# Mutating a minibinder against a Fic family protein

How can a helical binder cover a greasy surface while also satisfying the charges and backbone groups around it? That is the problem posed by this site on a Fic family protein from Parasutterella, where helical isoleucines, a leucine and tyrosines lie among aspartates, lysines and loops. All structures and outcomes here are computed, and none has been tested in the laboratory.

Target sequence, possibly a single domain: MKKWCYEVNEKRNELLKSGDIYDKYLFTFESHLDLLTIHPWVDGNGRTSRLVMNQLQFELGLIPAKILKEDIAEYIDALIKAREGHDPSVFSSFMMALHIRNLQAEITEFKKSQEVSEDKTIFS

Starting binder, 91 residues: MSKKKKSEKEERVKIMYLLEALAIIIYLLIKFKKGKNLTEKEIKKEFEEAFDKYVKDLRKKMKGEEEGIKELKELKEEVKQLFKKILKKIK

Predicted starting complex, target first:
């Protein structure tokens, strides 16, 4: 845990200076995978590990990546495949695709909110 | 044809552009929801300015930027269509 925290904090500070958005998200997804591998006793059935990932994303200026109930089975499958295949990119690619889908859904939800407010005299 | 290596590079660039564009849109939509005087036209203009600035900055950092410019223009149009759908009334 202390080694993980130290290395993550160092990389976070580096990415804050010069990282692009892809490298920032990639780092957070890879760090999440590492944490789950190092600390199988992490409390909350992976909830704590996901909260730590979201906090790191928030510190990097990112919109936190959410994992919805509907996505849990795929998320676990991606974790297993990445670990068994010794290929972290299986997990990070899944998380990139999932996050993009969830961001698009958030935009769609704003569309529904905008439809309601149109009767409230939104300026053109 | 080095499909695998080109495909990975193109995929990284596409994901990078898409993540940035979506973040800008969400930021502007939140600002629009809080701001009482923002119009659809102003928000579209602010998105285009922010995204164009991101493209220009990235272009300076990436040599061989013709492929990046094309991918960004495609994403820009896709995001503009998503943004239009969000701002249009469903009747």
């Amino acid at each position: 845990m202390k080694k993980w925290c130290y290395e993550v904090n160092e990389k976070r500070n580096e990415l804050l200076k010069s990282g692009d958005i892809y490298d920032k998200y990639l780092f957070t997804f890879e760090s999440h995978l590492d944490l789950l591998t190092i600390h199988p006793w992490v409390d909350g059935n992976g909830r704590t590990s996901r909260l730590v990932m979201n906090q790191l994303q928030f510190e990097l200026g990112l919109i936190p990546a959410k994992i919805l109930k509907e996505d849990i089975a795929e998320y676990i499958d991606a974790l297993i495949k990445a670990r068994e295949g010794h290929d972290p990119s299986v997990f990070s690619s899944f998380m990139m695709a999932l996050h993009i889908r969830n961001l698009q859904a958030e935009i769609t939800e704003f569309k529904k909110s905008q439809e309601v407010s149109e009767d409230k005299t939104i300026f053109s | 044809m080095s499909k695998k290596k080109k495909s990975e590079k193109e995929e990284r660039v596409k994901i990078m552009y898409l993540l940035e564009a979506l973040a800008i849109i969400i930021y502007l939509l939140i600002k629009f929801k809080k701001g009482k005087n923002l119009t659809e036209k102003e928000i579209k203009k602010e998105f285009e300015e922010a995204f164009d600035k991101y493209v220009k900055d990235l272009r300076k950092k990436m040599k061989g930027e013709e492929e990046g410019i094309k991918e960004l223009k495609e994403l820009k149009e896709e995001v503009k269509q998503l943004f239009k759908k969000i701002l249009k009334k469903i009747k």

The binder initially meets the target with helix 1, supported by helix 3. Each step mutates the parent sequence, the best binder so far, and is compared with it.

## Step 1: Lys89Gln

Problem: Lys89, in helix 3, has no steady target contact. What does removing its charge do?

Solution: The mutation is predicted to be tolerated, and the parent stays. Gln89 rests against target Lys111, to no evident benefit.

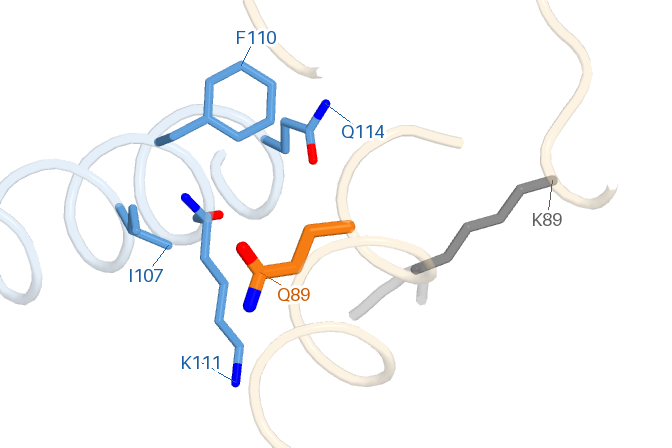
Lys89Gln near target Phe110 and Lys111, with the old side chain gray, the new one orange and target residues blue. Dashes in these pictures mark polar contacts in a single prediction; the description keeps to bonds found in a majority of the models.

## Step 2: Lys33Arg

Problem: Lys33, in helix 1, lies against target Phe110. How does another positive side chain compare?

Solution: Arginine comes out ahead in the prediction and is kept. It touches the same residue, but its flat guanidinium group may suit the aromatic ring better.

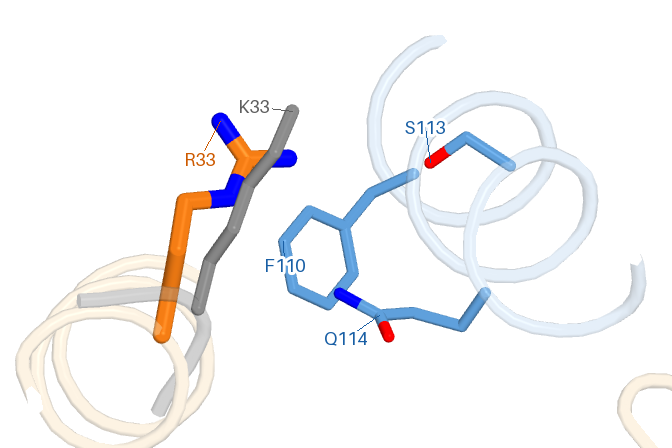
Lys33Arg with target Phe110, Ser113 and Gln114.

## Step 3: Lys9Gln + Lys89Gln

Problem: Neither Lys9, in helix 1, nor Lys89 steadily touches the target. What if both become neutral?

Solution: The calculation finds little difference, so the parent stands. Gln9 makes no lasting contact and Gln89 only grazes target Lys111, suggesting that these charges matter little.

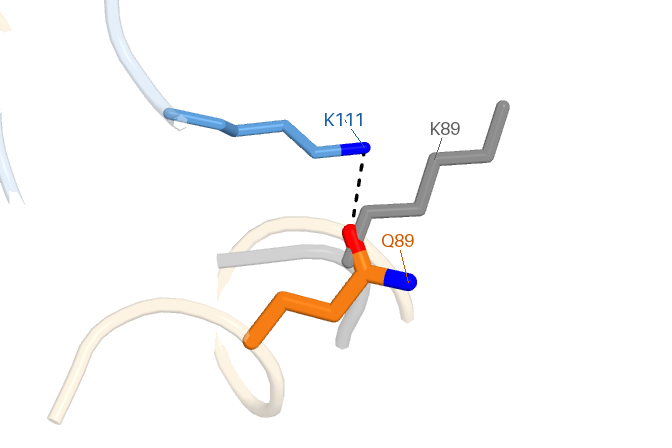
Lys89Gln beside target Lys111.

## Step 4: Ala23Gln + Ile86Phe

Problem: Ala23, in helix 1, brushes target Ile63, while Ile86, in helix 3, brushes target Ile107. What follows from enlarging both?

Solution: The pair outperforms the parent in silico and is carried forward. Gln23 packs against Ile63, while Phe86 still only grazes Ile107. The binder shifts: Ile26, Tyr27 and Phe32 gain target Glu106, Ile63 and Phe110 respectively, and Leu29 leaves Ile107. Broader packing may explain the gain, though neither mutation can be credited alone.

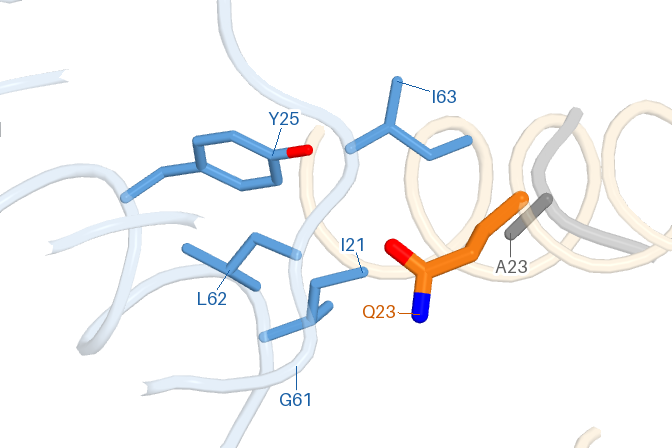
Ala23Gln with target Ile21, Tyr25 and Ile63.

## Step 5: Met16Leu + Ile25Gly + Lys89Asp

Problem: In helix 1, Met16 touches target Asp20 and Tyr22, and Ile25 touches target Ile107. Lys89 now contacts target Thr108 and Phe110, hydrogen-bonding to the threonine's backbone. How does this trio fare?

Solution: It is disfavored by the calculation and dropped. Leu16 retains both partners and Asp89 forms a salt bridge with target Lys111, but Gly25 loses Ile107. The missing packing and backbone bond may outweigh the contacts gained.

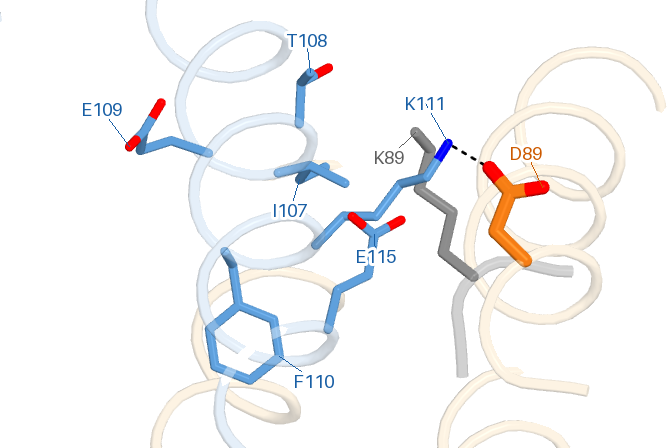
Lys89Asp with target Thr108, Phe110 and Lys111.

## Step 6: Leu22Ile + Ala23-position Gln23Trp + Ile25Val

Problem: In helix 1, Leu22 meets target Ile100, Leu103 and Gln104, Gln23 meets target Ile63, and Ile25 meets target Ile107. What does reshaping all three do?

Solution: The set is predicted to be severely damaging and is discarded. No reliable binding arrangement emerges. Bulky tryptophan or altered branching could disturb the fit, but the cause cannot be isolated.

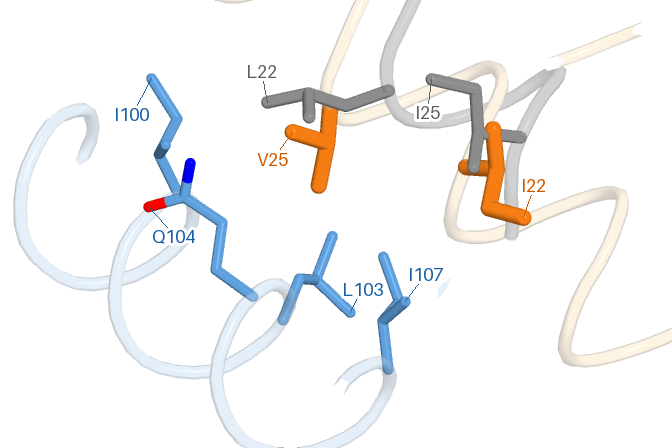
Leu22Ile + Ile25Val with target Ile100, Leu103, Gln104 and Ile107.

## Step 7: Arg12Asp + Leu18Gln + Ile26Leu

Problem: Along helix 1, Arg12 forms salt bridges with target Asp20 and Asp23 and touches target Tyr22. Leu18 currently lacks a steady partner, and Ile26 contacts target Ile63, Leu103, Glu106 and Ile107. What is the combined effect?

Solution: The variant falls far behind in the prediction, with no dependable placement, and is dropped. Repulsion between Asp12 and the target's aspartates is plausible, although the other mutations may contribute.

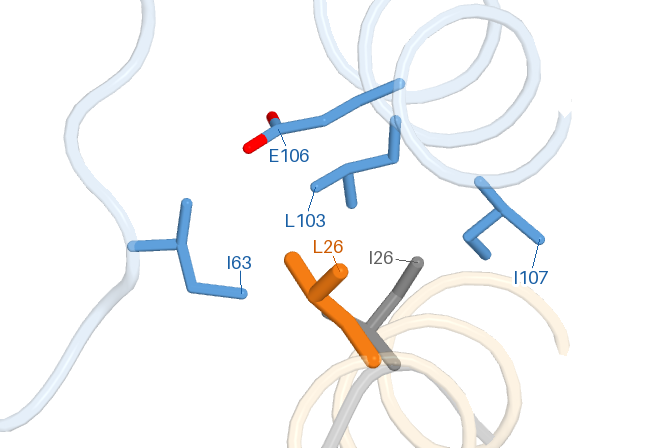
Ile26Leu with target Ile63, Leu103, Glu106 and Ile107.

## Step 8: Glu20Ala

Problem: Glu20, in helix 1, only skims target Ile21. What happens with a small, neutral replacement?

Solution: The mutation is predicted to be advantageous and joins the parent sequence. Ala20 also skims Ile21. Binder Tyr54 now hydrogen-bonds to target Asp20 and Leu29 regains target Ile107, while Tyr27 leaves target Ile63. Removing an acid near a hydrophobic residue and an aspartate probably helps, as may alanine's preference for helices.

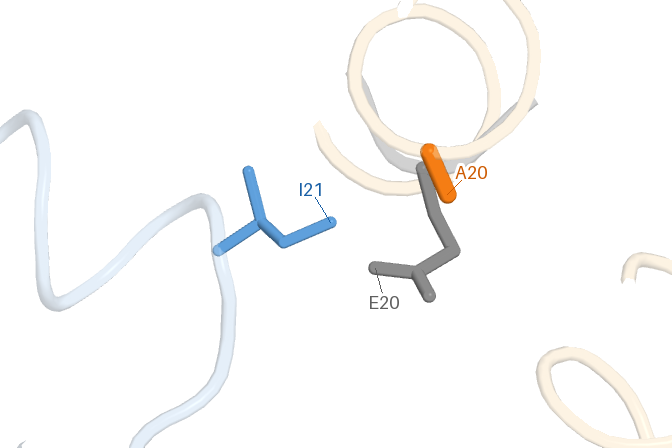
Glu20Ala beside target Ile21.

## Step 9: Leu19Glu + Ala20Gly + Leu29Ala

Problem: In helix 1, Leu19 nestles among target Ile21, Tyr22, Tyr25 and Ile100, Ala20 skims Ile21, and Leu29 touches target Ile107 and Phe110. How do an acid and two smaller residues fare?

Solution: They underperform badly in silico and are not kept. The binder shifts, and Glu19 hydrogen-bonds to Tyr25 and the backbone of target Ile63 but loses Tyr22 and Ile100. Gly20 and Ala29 hold no steady contacts. The new bonds probably cannot repay burying a charge and losing packing.

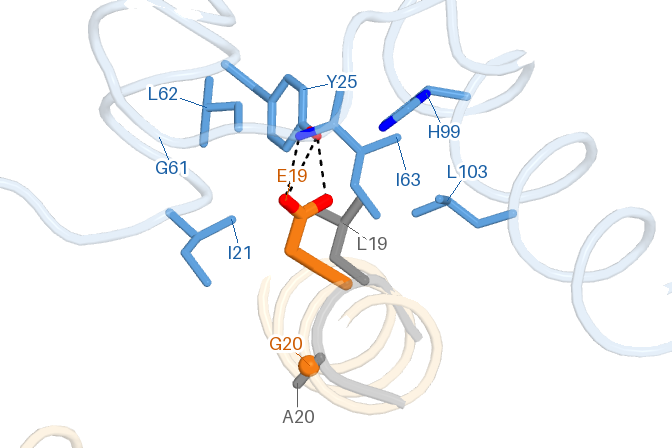
Leu19Glu + Ala20Gly with target Ile21, Tyr25 and Ile63.

## Step 10: Met16Gln + Leu22Met + Lys89Gly

Problem: Met16 touches target Tyr22, Leu22 touches target Ile100, Leu103 and Gln104, and Lys89 bonds to the backbone of target Thr108. What do these replacements change?

Solution: They are tolerated in the prediction, leaving the parent in place. Gln16 adds a hydrogen bond to target Asp20 and Met22 also reaches target Ile107, while Gly89 gives up Thr108. Gains and losses may cancel.

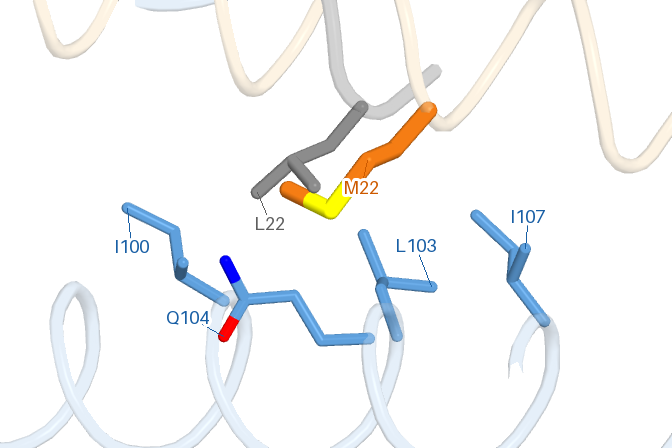
Leu22Met with target Ile100, Leu103, Gln104 and Ile107.

## Step 11: Met16Lys + Tyr27Arg

Problem: Met16 rests on target Tyr22, and Tyr27, in helix 1, has no steady partner. What do two positive charges bring?

Solution: The pair comes out about level in silico and is not adopted. Lys16 keeps the Tyr22 contact, and Arg27 hydrogen-bonds to the backbone of target Gly61. Binder Ile15 loses target Met96, perhaps offsetting that bond.

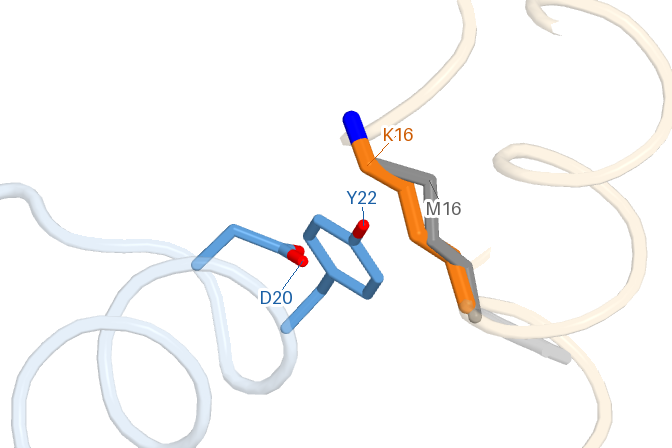
Met16Lys with target Asp20 and Tyr22.

## Step 12: Leu19Met + Leu29Ile

Problem: Leu19 contacts target Ile21, Tyr22, Tyr25 and Ile100, and Leu29 contacts target Ile107 and Phe110. How do other hydrophobic side chains compare?

Solution: The calculation strongly disfavors them, and the parent remains. Met19 trades Ile21 and Tyr22 for target Met96, Ile29 keeps only Phe110, and Lys89 loses target Thr108. Shape apparently matters as well as hydrophobicity, though neither mutation is isolated.

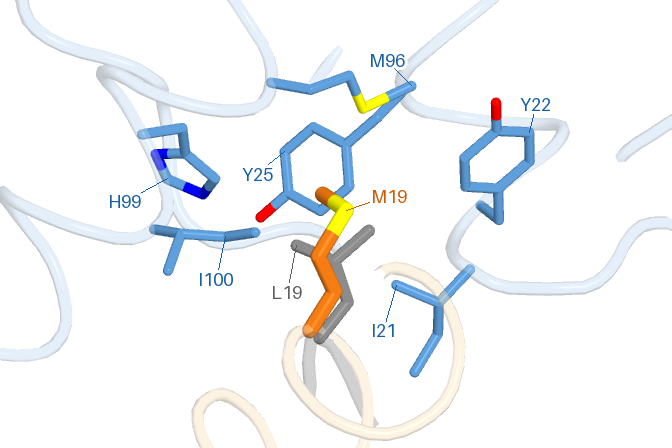
Leu19Met with target Ile21, Tyr22, Tyr25, Met96 and Ile100.

## Step 13: Leu22Gly + Tyr27Arg + Leu29Gly

Problem: Leu22 covers target Ile100, Leu103 and Gln104, Tyr27 has no steady contact, and Leu29 covers target Ile107 and Phe110. What results from two glycines and an arginine?

Solution: This combination is favored by the calculation and becomes the parent sequence. Gly22 only grazes Leu103 and Ile107, Gly29 grazes Phe110, and Arg27 bonds to the backbone of target Gly61. Arg12 regains salt bridges with target Asp20 and Asp23, although Tyr54 loses Asp20 and Ile15 loses target Met96. The glycines may let the helix settle differently, but the contacts do not fully explain the gain. Arg27 made the same bond in step 11 without a net advantage.

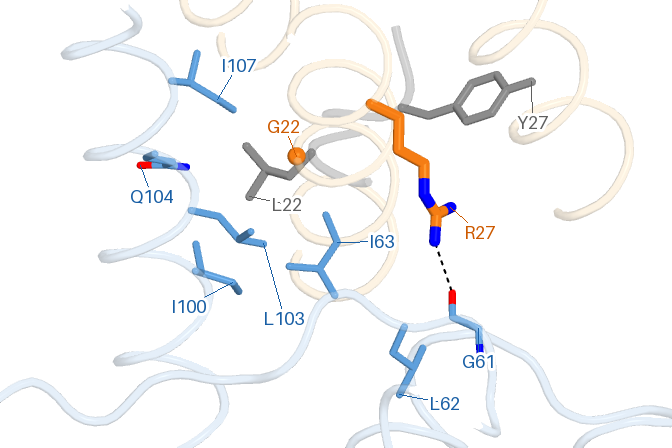
Leu22Gly + Tyr27Arg with target Gly61, Ile63, Leu103 and Ile107.

## Step 14: Met16Lys + Leu18Gln + Lys85Ile

Problem: Met16 touches target Asp20 and Tyr22, Leu18 now touches target Ile100, and Lys85, in helix 3, touches target Thr108. What does redistributing polarity do?

Solution: The trio is predicted to be highly damaging, yields no trustworthy complex and is dropped. Lys16 was tolerated earlier, so suspicion falls on the other two. Gln18, also present in step 7, may weaken hydrophobic packing.

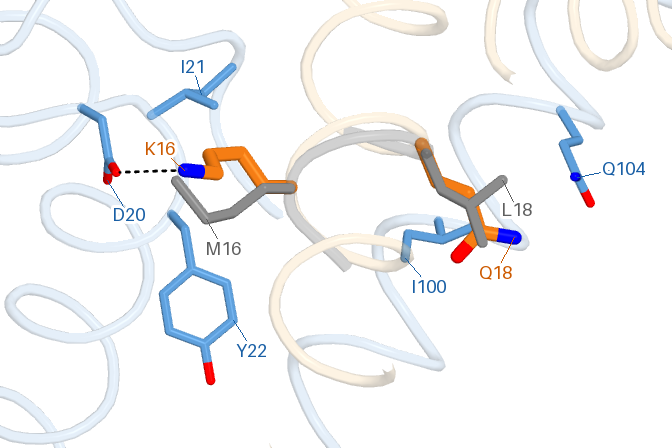
Met16Lys + Leu18Gln with target Asp20, Tyr22 and Ile100.

## Step 15: Leu19Gln

Problem: Leu19 sits against target Ile21, Tyr25 and Ile100. How does a neutral amide behave there?

Solution: Glutamine comes out far behind in the prediction and is rejected. The binder docks differently, with Gln19 leaving Ile100 and hydrogen-bonding to Tyr25 and the backbones of target Gly61 and Ile63. Leucine's nonpolar shape seems to hold the helix in place.

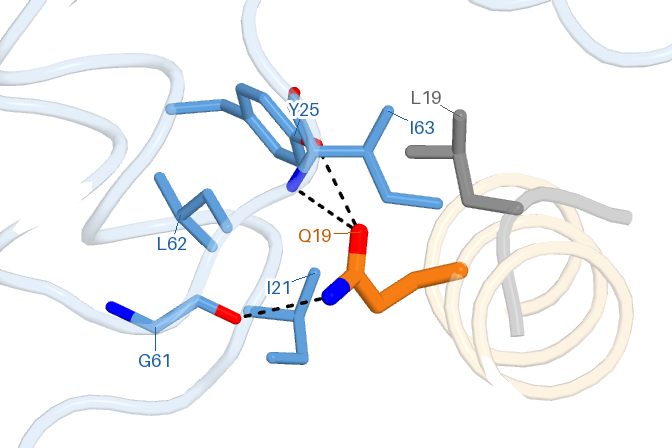
Leu19Gln with target Ile21, Tyr25, Gly61 and Ile63.

## Step 16: Phe32Asp + Arg33Glu

Problem: In helix 1, Phe32 contacts target Phe110 and Lys112. Arg33 contacts target Phe110 and Gln114 and bonds to the backbone of target Lys111. How do two acids fare beside these lysines?

Solution: They greatly underperform in silico, giving no reliable docking, and are discarded. Any attraction to the lysines probably cannot replace the aromatic packing and backbone bond.

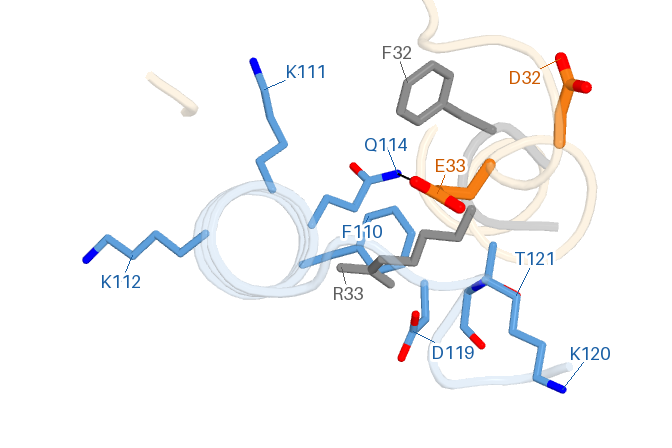
Phe32Asp + Arg33Glu with target Phe110, Lys111, Lys112 and Gln114.

## Step 17: Gly22Glu

Problem: Gly22 lightly touches target Leu103 and Ile107. What does glutamate do in this space?

Solution: It is heavily disfavored by the calculation, with no convincing placement, so glycine stays. Leucine and methionine were both accommodated here, making charge against a hydrophobic surface a likelier cause than size alone.

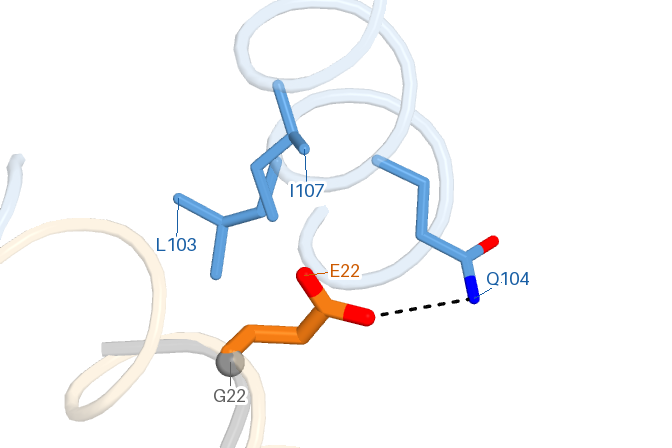
Gly22Glu with target Leu103, Gln104 and Ile107.

## Step 18: Leu19Arg

Problem: Leu19 still contacts target Ile21, Tyr25 and Ile100, near target Asp20. What does a long, positive side chain do?

Solution: Arginine is predicted to be very damaging and is not kept. No credible complex forms in the model. As with the other replacements here, the patch appears to prefer leucine's compact, nonpolar shape.

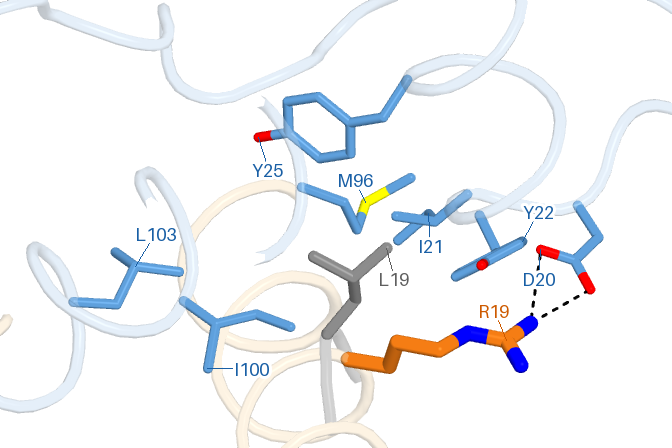
Leu19Arg with target Asp20, Ile21, Tyr25 and Ile100.

## The resulting binder

The best design comes from step 13 and carries Glu20Ala + Leu22Gly + Ala23Gln + Tyr27Arg + Leu29Gly + Lys33Arg + Ile86Phe. It comes out far ahead of the start, with a confidently predicted interface.

Final sequence: MSKKKKSEKEERVKIMYLLAAGQIIIRLGIKFRKGKNLTEKEIKKEFEEAFDKYVKDLRKKMKGEEEGIKELKELKEEVKQLFKKFLKKIK

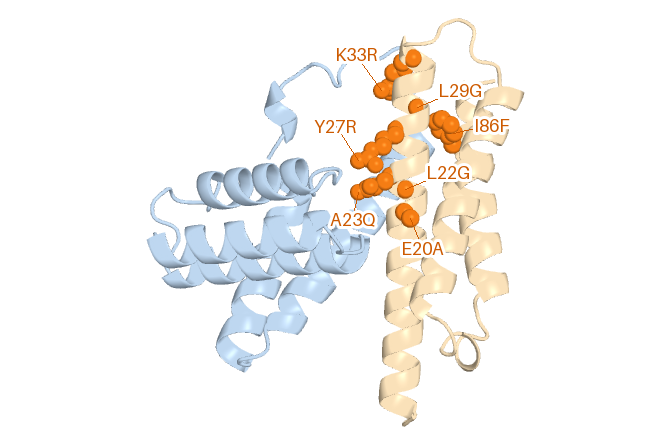
The final complex, with the target pale blue, the binder pale orange and side chains that differ from the start as orange spheres.

## What this target wants

The predictions favor a hydrophobic stripe on helix 1. Leu19, against target Ile21, Tyr25 and Ile100, is the clearest requirement: every variant replacing it falls far behind. Binder Ile15 and Leu18 also cover Ile100, and Ile25 and Ile26 cover target Ile107, though none is tested alone.

Around that stripe, the favored design pairs Arg12 with target Asp20 and Asp23, Gln23 with target Tyr25 and the Ile63 backbone, and Arg27 with the target's Gly61 backbone. Phe32 and Arg33 meet target Phe110, supported by Phe86 and Ile90 from helix 3.

The calculations prefer alanine to glutamate at binder position 20, accept glycines at 22 and 29 alongside Arg27, and allow variety at 16 and 89. They argue against polar residues at 19, glutamate at 22 and, less conclusively, glutamine at 18 and acids at 12, 32 and 33. Extra hydrogen bonds bring no predicted advantage when they displace the central hydrophobic packing.